# Editing an antibody against a putative phage protein

The target was a putative phage protein from Xenorhabdus bovienii.

Target sequence: MKSLTLTIQKIIDIAKFAGLHIENQEIDTNAEFIIRKDVDVLQDDGSVYTGLVVFDAEYPEEGAMPIE

Starting antibody Fv, numbered sequentially along each chain: VH: EVQLVESGPALVKPTQTLTLTCSFSGFSLSDSYVAVSWIRQPPGKALEWLALIEIDDDDDYITYSSSLKTRLTISKDTSKSQVVLTMTNMDPVDTATYYCARLAYIYSSGELVPYLWGRGTLVTVSS VL: QPVLTQPPSASGTPGQRVTISCSGSSSIIANNGISWYQQVPGTAPKLLIYGNNKRASGVPDRFSGSKSATSASLAISGLQSEDEADYYCAAYVKTSNPYTVFGGGTKLTVL

Modelled complex:
């Protein structure tokens, strides 16, 4: 498996499972984020991170966030 | 260390089909997301982007140069850790050094840029 | 035809500051990050700058990048003889079928 797709609803469910309180928001809970494996990311300081990365499937221009 | 090496014929006759292989070491195409582009450069001239393949689980996302798309095919061979470019109906103007490059994401924008390049392979198209 | 336009040549003497421009439509330049590549004759291109102004690993801080709505610029301060190379700007155009476009290249001569 190279990628895992999460809806915003799943992200909210995970946050609630972790004990966070999530207020009602006017967002599309079907919007998707993708976690990708073994991705190279050029960081702001010139270094290269390689690992798990999450990004917005519809708005990849919002960035690619390392999560390891 | 991740490395890319291009291979293929040094000489091709006009009208023939060119097949180029980009071989990877240091990671597995079957286990990792990877984005690869082919770029060419005629002697003494500018870089020209040819194609992109993004290799994912069930889907590969492929884009070709609009001016060349009817002549180009990009594919993968995951068992050999290779990306393959095929270009039909070669002409002397297609004489160039051909590069493959692995792309990286930019942290702040999620854009992809070529960052690890192979050394290139010169293909001459002549009778 | 290239969407990104560069001057075909530039020159300077050691120690000077040189700038290389990359111009194009606002739809390309304003909406997408600009990268810069150095190509020493006989070698593959090397990434210098990405995201308009971020230096790749191992690139000296005398290389810098900047961008406006229709133009990007690579600046080289303290010019050195080893900076003699071809320089290309590039953009990753974020559409449903994304692609990379390169500028026409600038040959930098160190006098």
């Amino acid at each position: 498996m190279k990628s895992l797709t999460l809806t915003i609803q799943k992200i909210i469910d995970i946050a609630k499972f972790a004990g966070l309180h999530i207020e009602n928001q006017e967002i599309d809970t079907n919007a998707e984020f993708i976690i990708r494996k073994d991705v190279d990311v050029l960081q702001d300081d010139g270094s290269v991170y390689t690992g798990l990365v999450v990004f917005d499937a519809e708005y990849p221009e919002e960035g690619a966030m390392p999560i390891e | 260390e991740v490395q890319l090496v291009e291979s293929g014929p040094a000489l091709v006759k006009p009208t023939q089909t060119l097949t180029l292989t980009c071989s990877f070491s240091g990671f597995s195409l079957s286990d990792s997301y990877v984005a690869v582009s082919w770029i060419r450069q005629p002697p003494g001239k500018a870089l020209e982007w040819l194609a992109l393949i993004e290799i994912d689980d069930d889907d590969d996302y492929i884009t070709y140069s609009s001016s060349l798309k009817t002549r180009l095919t990009i594919s993968k061979d995951t068992s050999k850790s290779q990306v393959v470019l095929t270009m039909t109906n070669m002409d002397p103007v297609d004489t160039a050094t051909y590069y493959c490059a692995r792309l990286a994401y930019i942290y702040s924008s999620g854009e992809l840029v070529p960052y690890l390049w192979g050394r290139g392979t010169l293909v001459t198209v002549s009778s | 035809q290239p969407v990104l336009t560069q001057p075909p040549s530039a020159s300077g003497t050691p120690g000077q500051r040189v700038t290389i421009s990359c111009s194009g439509s606002s739809s390309i330049i304003a909406n997408n990050g600009i990268s810069w590549y150095q190509q020493v004759p006989g070698t593959a291109p090397k990434l210098l700058i990405y995201g308009n102004n971020k230096r790749a690993s191992g690139v000296p801080d005398r290389f810098s990048g900047s961008k406006s709505a229709t133009s990007a610029s690579l600046a080289i301060s303290g010019l050195q003889s080893e900076d003699e190379a071809d320089y290309y700007c590039a953009a990753y155009v974020k559409t449903s079928n994304p692609y990379t476009v390169f500028g026409g290249g600038t040959k930098l001569t160190v006098l």

Every structure and effect here was predicted, and no binding measurements were involved.

## 1. Light-chain Y50D

According to the prediction, light-chain Y50D bound far worse than the incumbent, our starting design. This framework tyrosine had rested against target L42 and Q43 and hydrogen-bonded to the Q43 and G46 backbones. The variant could not be placed reliably, perhaps because aspartate lost that reach and brought negative charge near target D44.

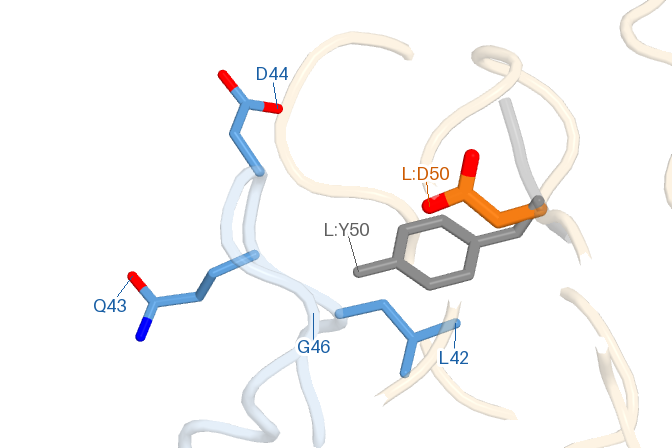
Light-chain Y50D near target L42, Q43, D44 and G46, with the old side chain gray, the new one orange and target residues blue. These views use one predicted model apiece and draw its polar contacts as dashes; some don't hold up in repeat predictions, and the text doesn't count them.

## 2. Heavy-chain G110L

Next came heavy-chain G110L, predicted to bind more weakly than the incumbent. In CDR-H3, leucine turned a glancing approach into packing against target F55, P60, G63 and A64. But heavy-chain R102 and Y105 each lost a contact, so the bulk may have disturbed the loop.

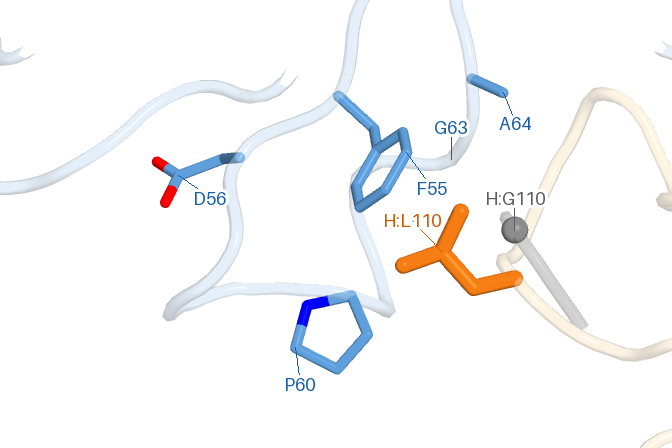
Heavy-chain G110L beside target F55, P60, G63 and A64.

## 3. Heavy-chain S32Y, D56H and Y107R

The computed verdict on heavy-chain S32Y, D56H and Y107R was essentially unchanged binding. Position 32 lost its hydrogen bond to target D38, and position 56 its salt bridge to R36, while the new arginine hydrogen-bonded to target Q43. Gains and losses may have cancelled, and the incumbent stayed.

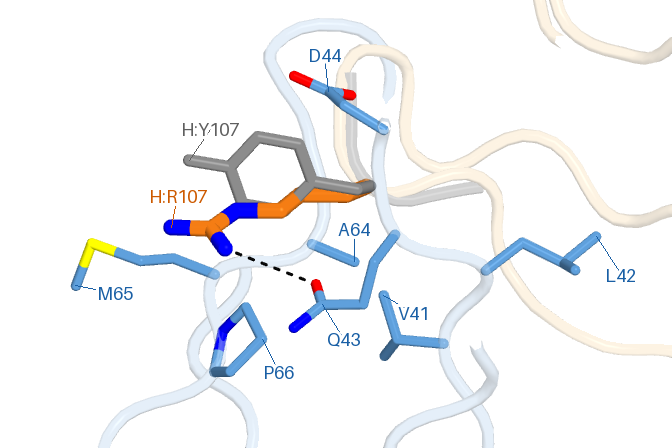
Heavy-chain Y107R among target V41, L42, Q43, A64 and P66.

## 4. Heavy-chain S30K, Y33R and R102Y

After heavy-chain S30K, Y33R and R102Y, the model suggested far looser binding, with no dependable pose. Y33 had lain against target R36 and V39, and R102 had paired with target D40. Adding positive charges near target K2 and R36 may have hurt, but no edit could be blamed alone.

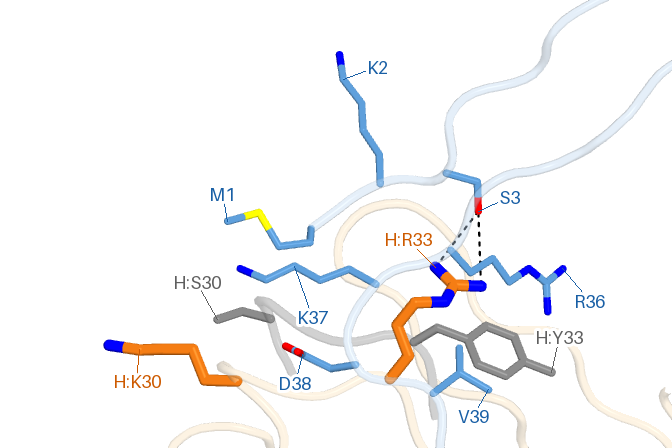
Heavy-chain Y33R and S30K near target K2, R36, K37 and V39.

## 5. Heavy-chain D57E and S108T, light-chain K54R

Versus the incumbent, heavy-chain D57E and S108T with light-chain K54R bound worse in the model. The arginine gained a salt bridge to target D44, and position 108 stayed peripheral. The longer glutamate traded a hydrogen bond with the target S3 backbone for one with M1, and heavy-chain L29 released target K2. A new salt bridge did not guarantee a gain.

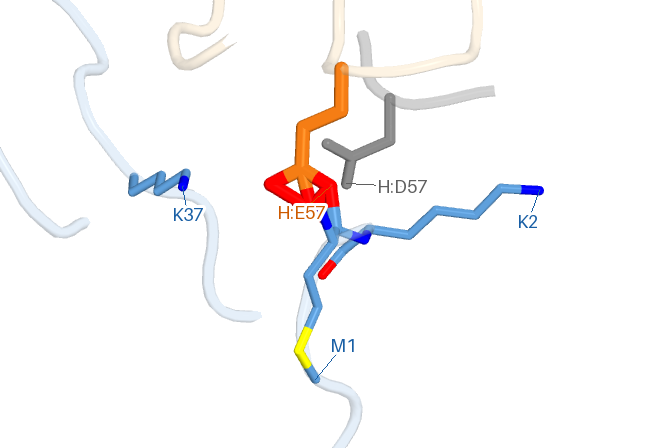
Heavy-chain D57E near target M1, K2 and K37, with the old binder overlaid on the new pose.

## 6. Heavy-chain D56T and A104K, light-chain Y50N

According to the prediction, heavy-chain D56T and A104K with light-chain Y50N bound far worse than the incumbent. No trustworthy pose emerged. The edits removed the charge paired with target R36, put a long lysine where alanine had fitted against target D40 and L42, and again removed the light-chain tyrosine. Any could have contributed.

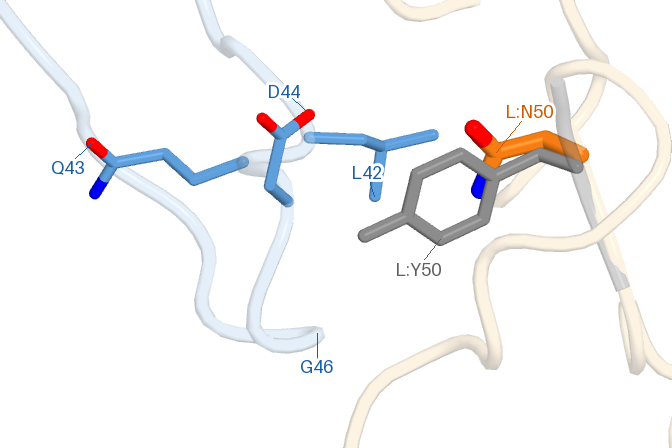
Light-chain Y50N near target L42, Q43, D44 and G46, with the variant overlaid on the earlier pose.

## 7. Light-chain A56F

We then evaluated light-chain A56F, which was predicted to bind more strongly and became the incumbent. The CDR-L2 alanine had only grazed target G46, whereas phenylalanine reached L42 and V48. Heavy-chain V113 also met target L42. Covering this hydrophobic patch probably explained the gain.

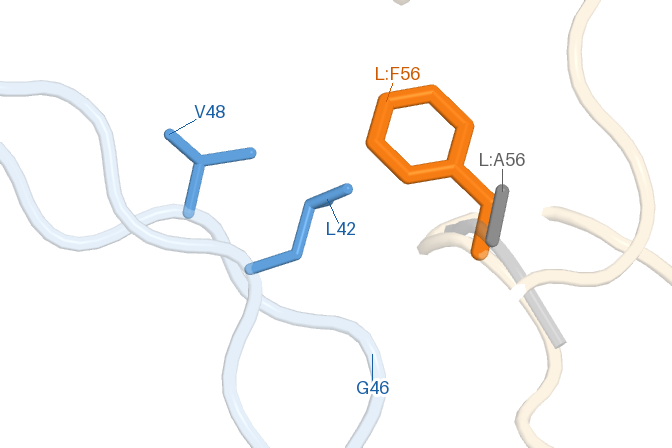
Light-chain A56F beside target L42, G46 and V48.

## 8. Heavy-chain S108T, light-chain N52D and K94R

The predicted verdict on heavy-chain S108T with light-chain N52D and K94R was little change in binding, so none was kept. Position 108 still only brushed the target, position 52 made no lasting contact, and either basic residue at 94 leaned on target E61.

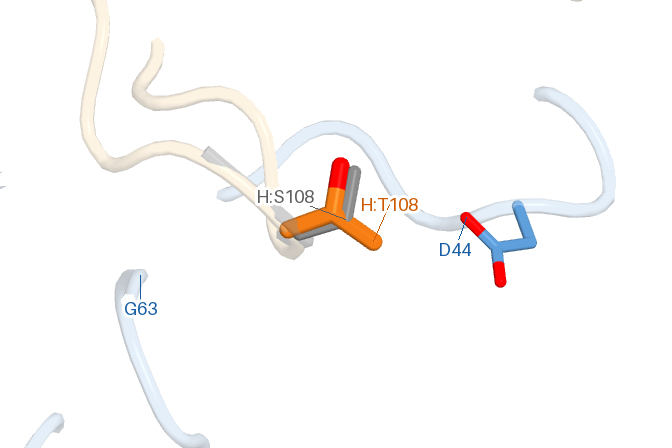
Heavy-chain S108T near target D44 and G63.

## 9. Light-chain S57L

After light-chain S57L, the binder was expected to bind much as before, and the incumbent stood. Both residues made a backbone-to-backbone hydrogen bond with target G46, which likely left the side chain little to do.

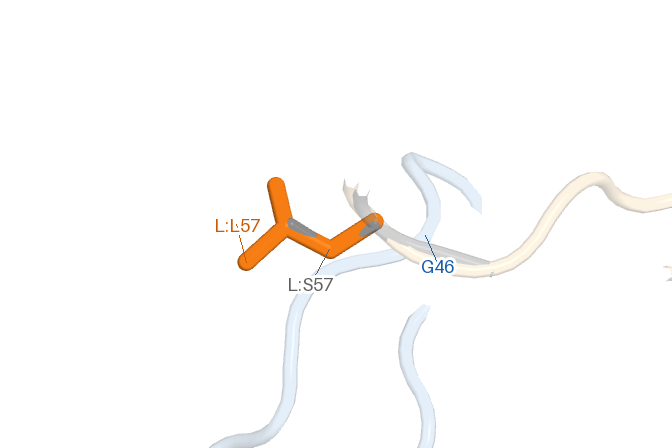
Light-chain S57L beside target G46.

## 10. Heavy-chain Y33F, I55Y and Y105G

Versus the incumbent, heavy-chain Y33F, I55Y and Y105G together gave far worse predicted binding. Phenylalanine still covered target R36 and V39, and the new tyrosine found no stable partner. Glycine kept the backbone bonds to target D40 and L42 but lost the packing against V39, F55 and A64. That missing ring was a plausible cause, though never tested alone.

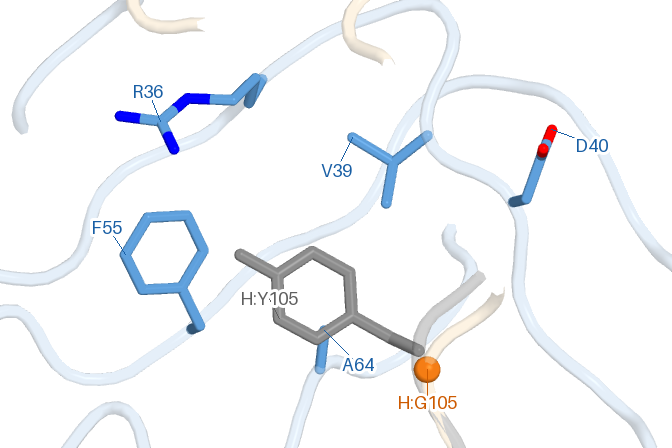
Heavy-chain Y105G near target V39, D40, F55 and A64.

## 11. Heavy-chain S109T

According to the prediction, heavy-chain S109T bound about as well as the incumbent, which remained. Both side chains merely skimmed the target around P60 to G63, so the extra methyl apparently added little.

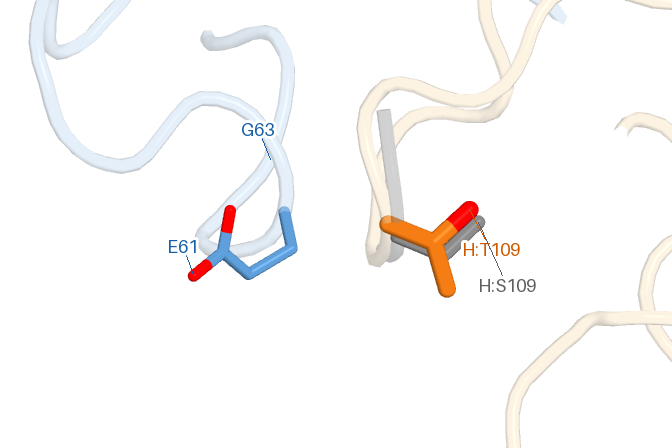
Heavy-chain S109T near target E61 and G63.

## 12. Heavy-chain R102Y

Evaluated alone, heavy-chain R102Y was predicted to bind more weakly than the incumbent. Tyrosine still touched target D40 but could not replace the salt bridge, suggesting that charge mattered at this CDR-H3 position.

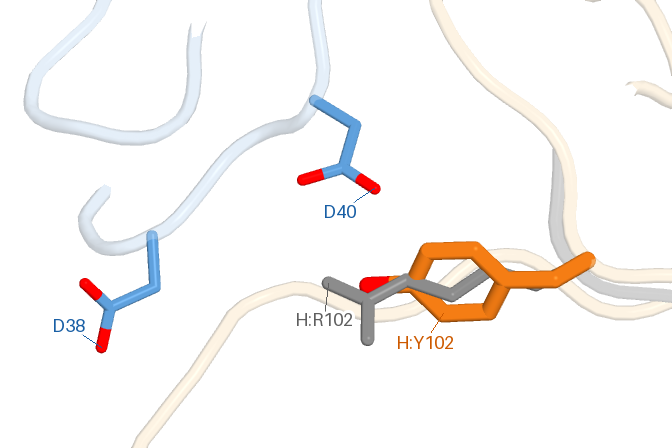
Heavy-chain R102Y beside target D38 and D40.

## 13. Heavy-chain Y107E

The computed verdict on heavy-chain Y107E was improved binding, making it the incumbent. This CDR-H3 glutamate kept the backbone bonds to target L42 and A64 and the packing on V41 and P66, while adding contact with Q43. That contact may have helped, but the gain was hard to explain fully, since the new charge sat near target D44.

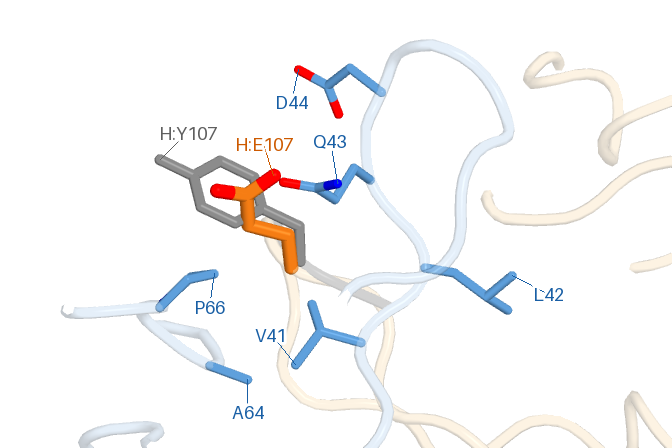
Heavy-chain Y107E among target V41, L42, Q43, D44, A64 and P66.

## 14. Heavy-chain S108T, light-chain F56I and K94R

After heavy-chain S108T with light-chain F56I and K94R, the binder likely bound tighter, by prediction, and all three were carried forward. Isoleucine kept target V48 but gave up L42. Arginine met target E61, which the incumbent's lysine had not steadily touched, and threonine stayed peripheral. S108T and K94R had appeared in the neutral step 8, hinting at F56I, but the background differed and no edit was isolated.

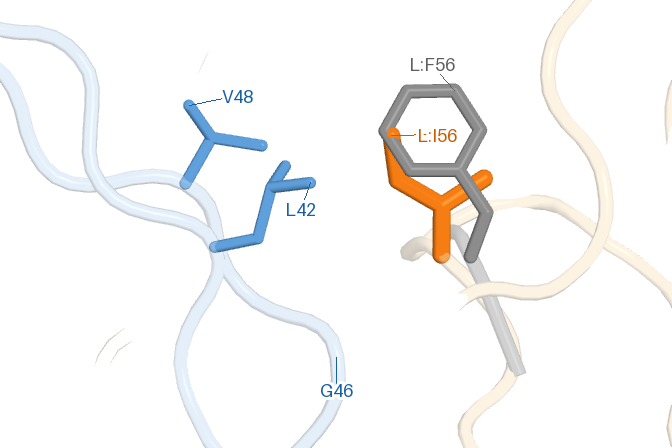
Light-chain F56I beside target L42, G46 and V48.

## 15. Heavy-chain E107Y

Versus the incumbent, the reversion heavy-chain E107Y bound worse in the model. Tyrosine lost the contact with target Q43 and a hydrogen bond that glutamate by then made to the D44 backbone. This supported step 13: those contacts seemed to outweigh the nearby like charge.

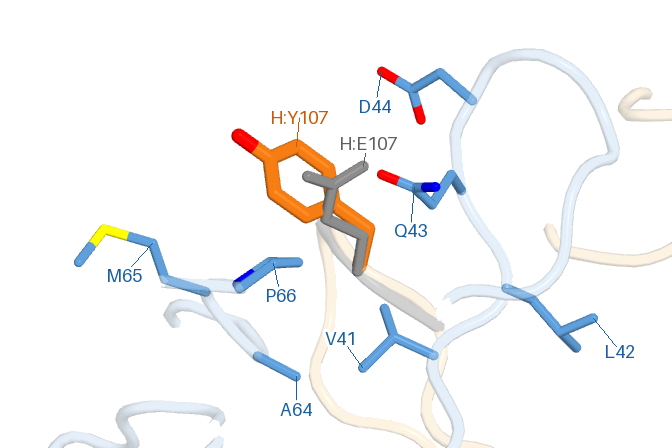
Heavy-chain E107Y among target V41, Q43, D44 and P66.

## 16. Light-chain Y50R

According to the prediction, light-chain Y50R bound worse than the incumbent. Arginine kept target L42 and the Q43 backbone bond, but lost the Q43 packing and the bond to G46. With neither charge matching tyrosine here, the ring's shape and hydroxyl probably mattered.

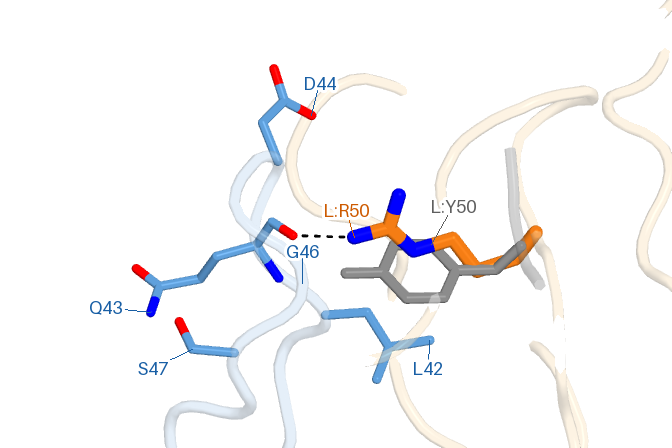
Light-chain Y50R near target L42, Q43, D44 and G46.

## 17. Heavy-chain Y61Q

We evaluated heavy-chain Y61Q, which was predicted to bind about as strongly as the incumbent and was not kept. The CDR-H2 tyrosine had scarcely reached target R36, and glutamine made no consistent contact, so there was apparently little to lose.

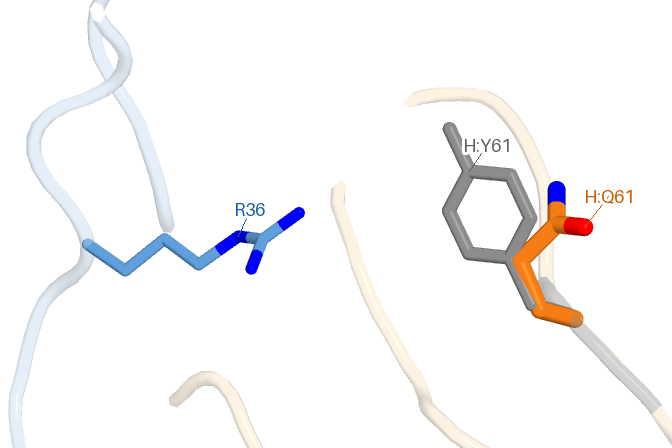
Heavy-chain Y61Q near target R36.

## What the predictions favored

The best design came from step 14, carrying heavy-chain Y107E and S108T and light-chain A56I and K94R. It was predicted to bind far better than the start, with a confidently modelled interface.

Final sequence: VH: EVQLVESGPALVKPTQTLTLTCSFSGFSLSDSYVAVSWIRQPPGKALEWLALIEIDDDDDYITYSSSLKTRLTISKDTSKSQVVLTMTNMDPVDTATYYCARLAYIETSGELVPYLWGRGTLVTVSS VL: QPVLTQPPSASGTPGQRVTISCSGSSSIIANNGISWYQQVPGTAPKLLIYGNNKRISGVPDRFSGSKSATSASLAISGLQSEDEADYYCAAYVRTSNPYTVFGGGTKLTVL

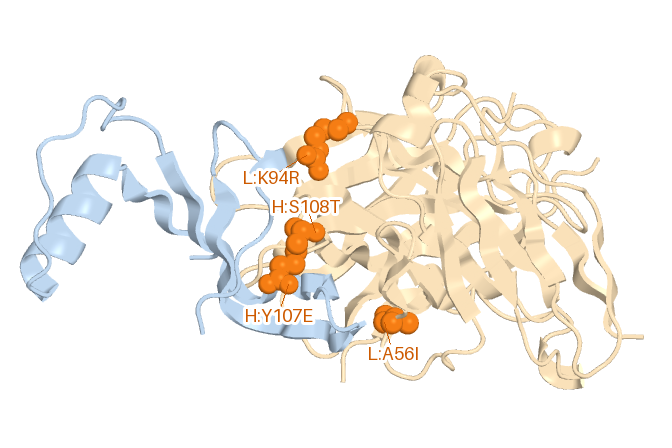
The final complex, with the target pale blue, the binder pale orange and side chains changed from the start as orange spheres.

The predictions favored a CDR-H3 that paired its backbone with target D40, L42 and A64. On the heavy chain, they preferred arginine at 102 for target D40 and glutamate over tyrosine at 107 beside target Q43. Combined edits suggested, less firmly, keeping the rings at 33 and 105, a small residue at 104 and aspartate at 57. On the light chain, they favored tyrosine at 50 and a hydrophobic side chain larger than alanine at 56, over the target's L42 and V48 patch.

The edits tried at heavy-chain 61 and 109 and light-chain 57 mattered little. The predictions argued against leucine at heavy-chain 110, a charge at light-chain 50, and giving up the salt bridge to target D40.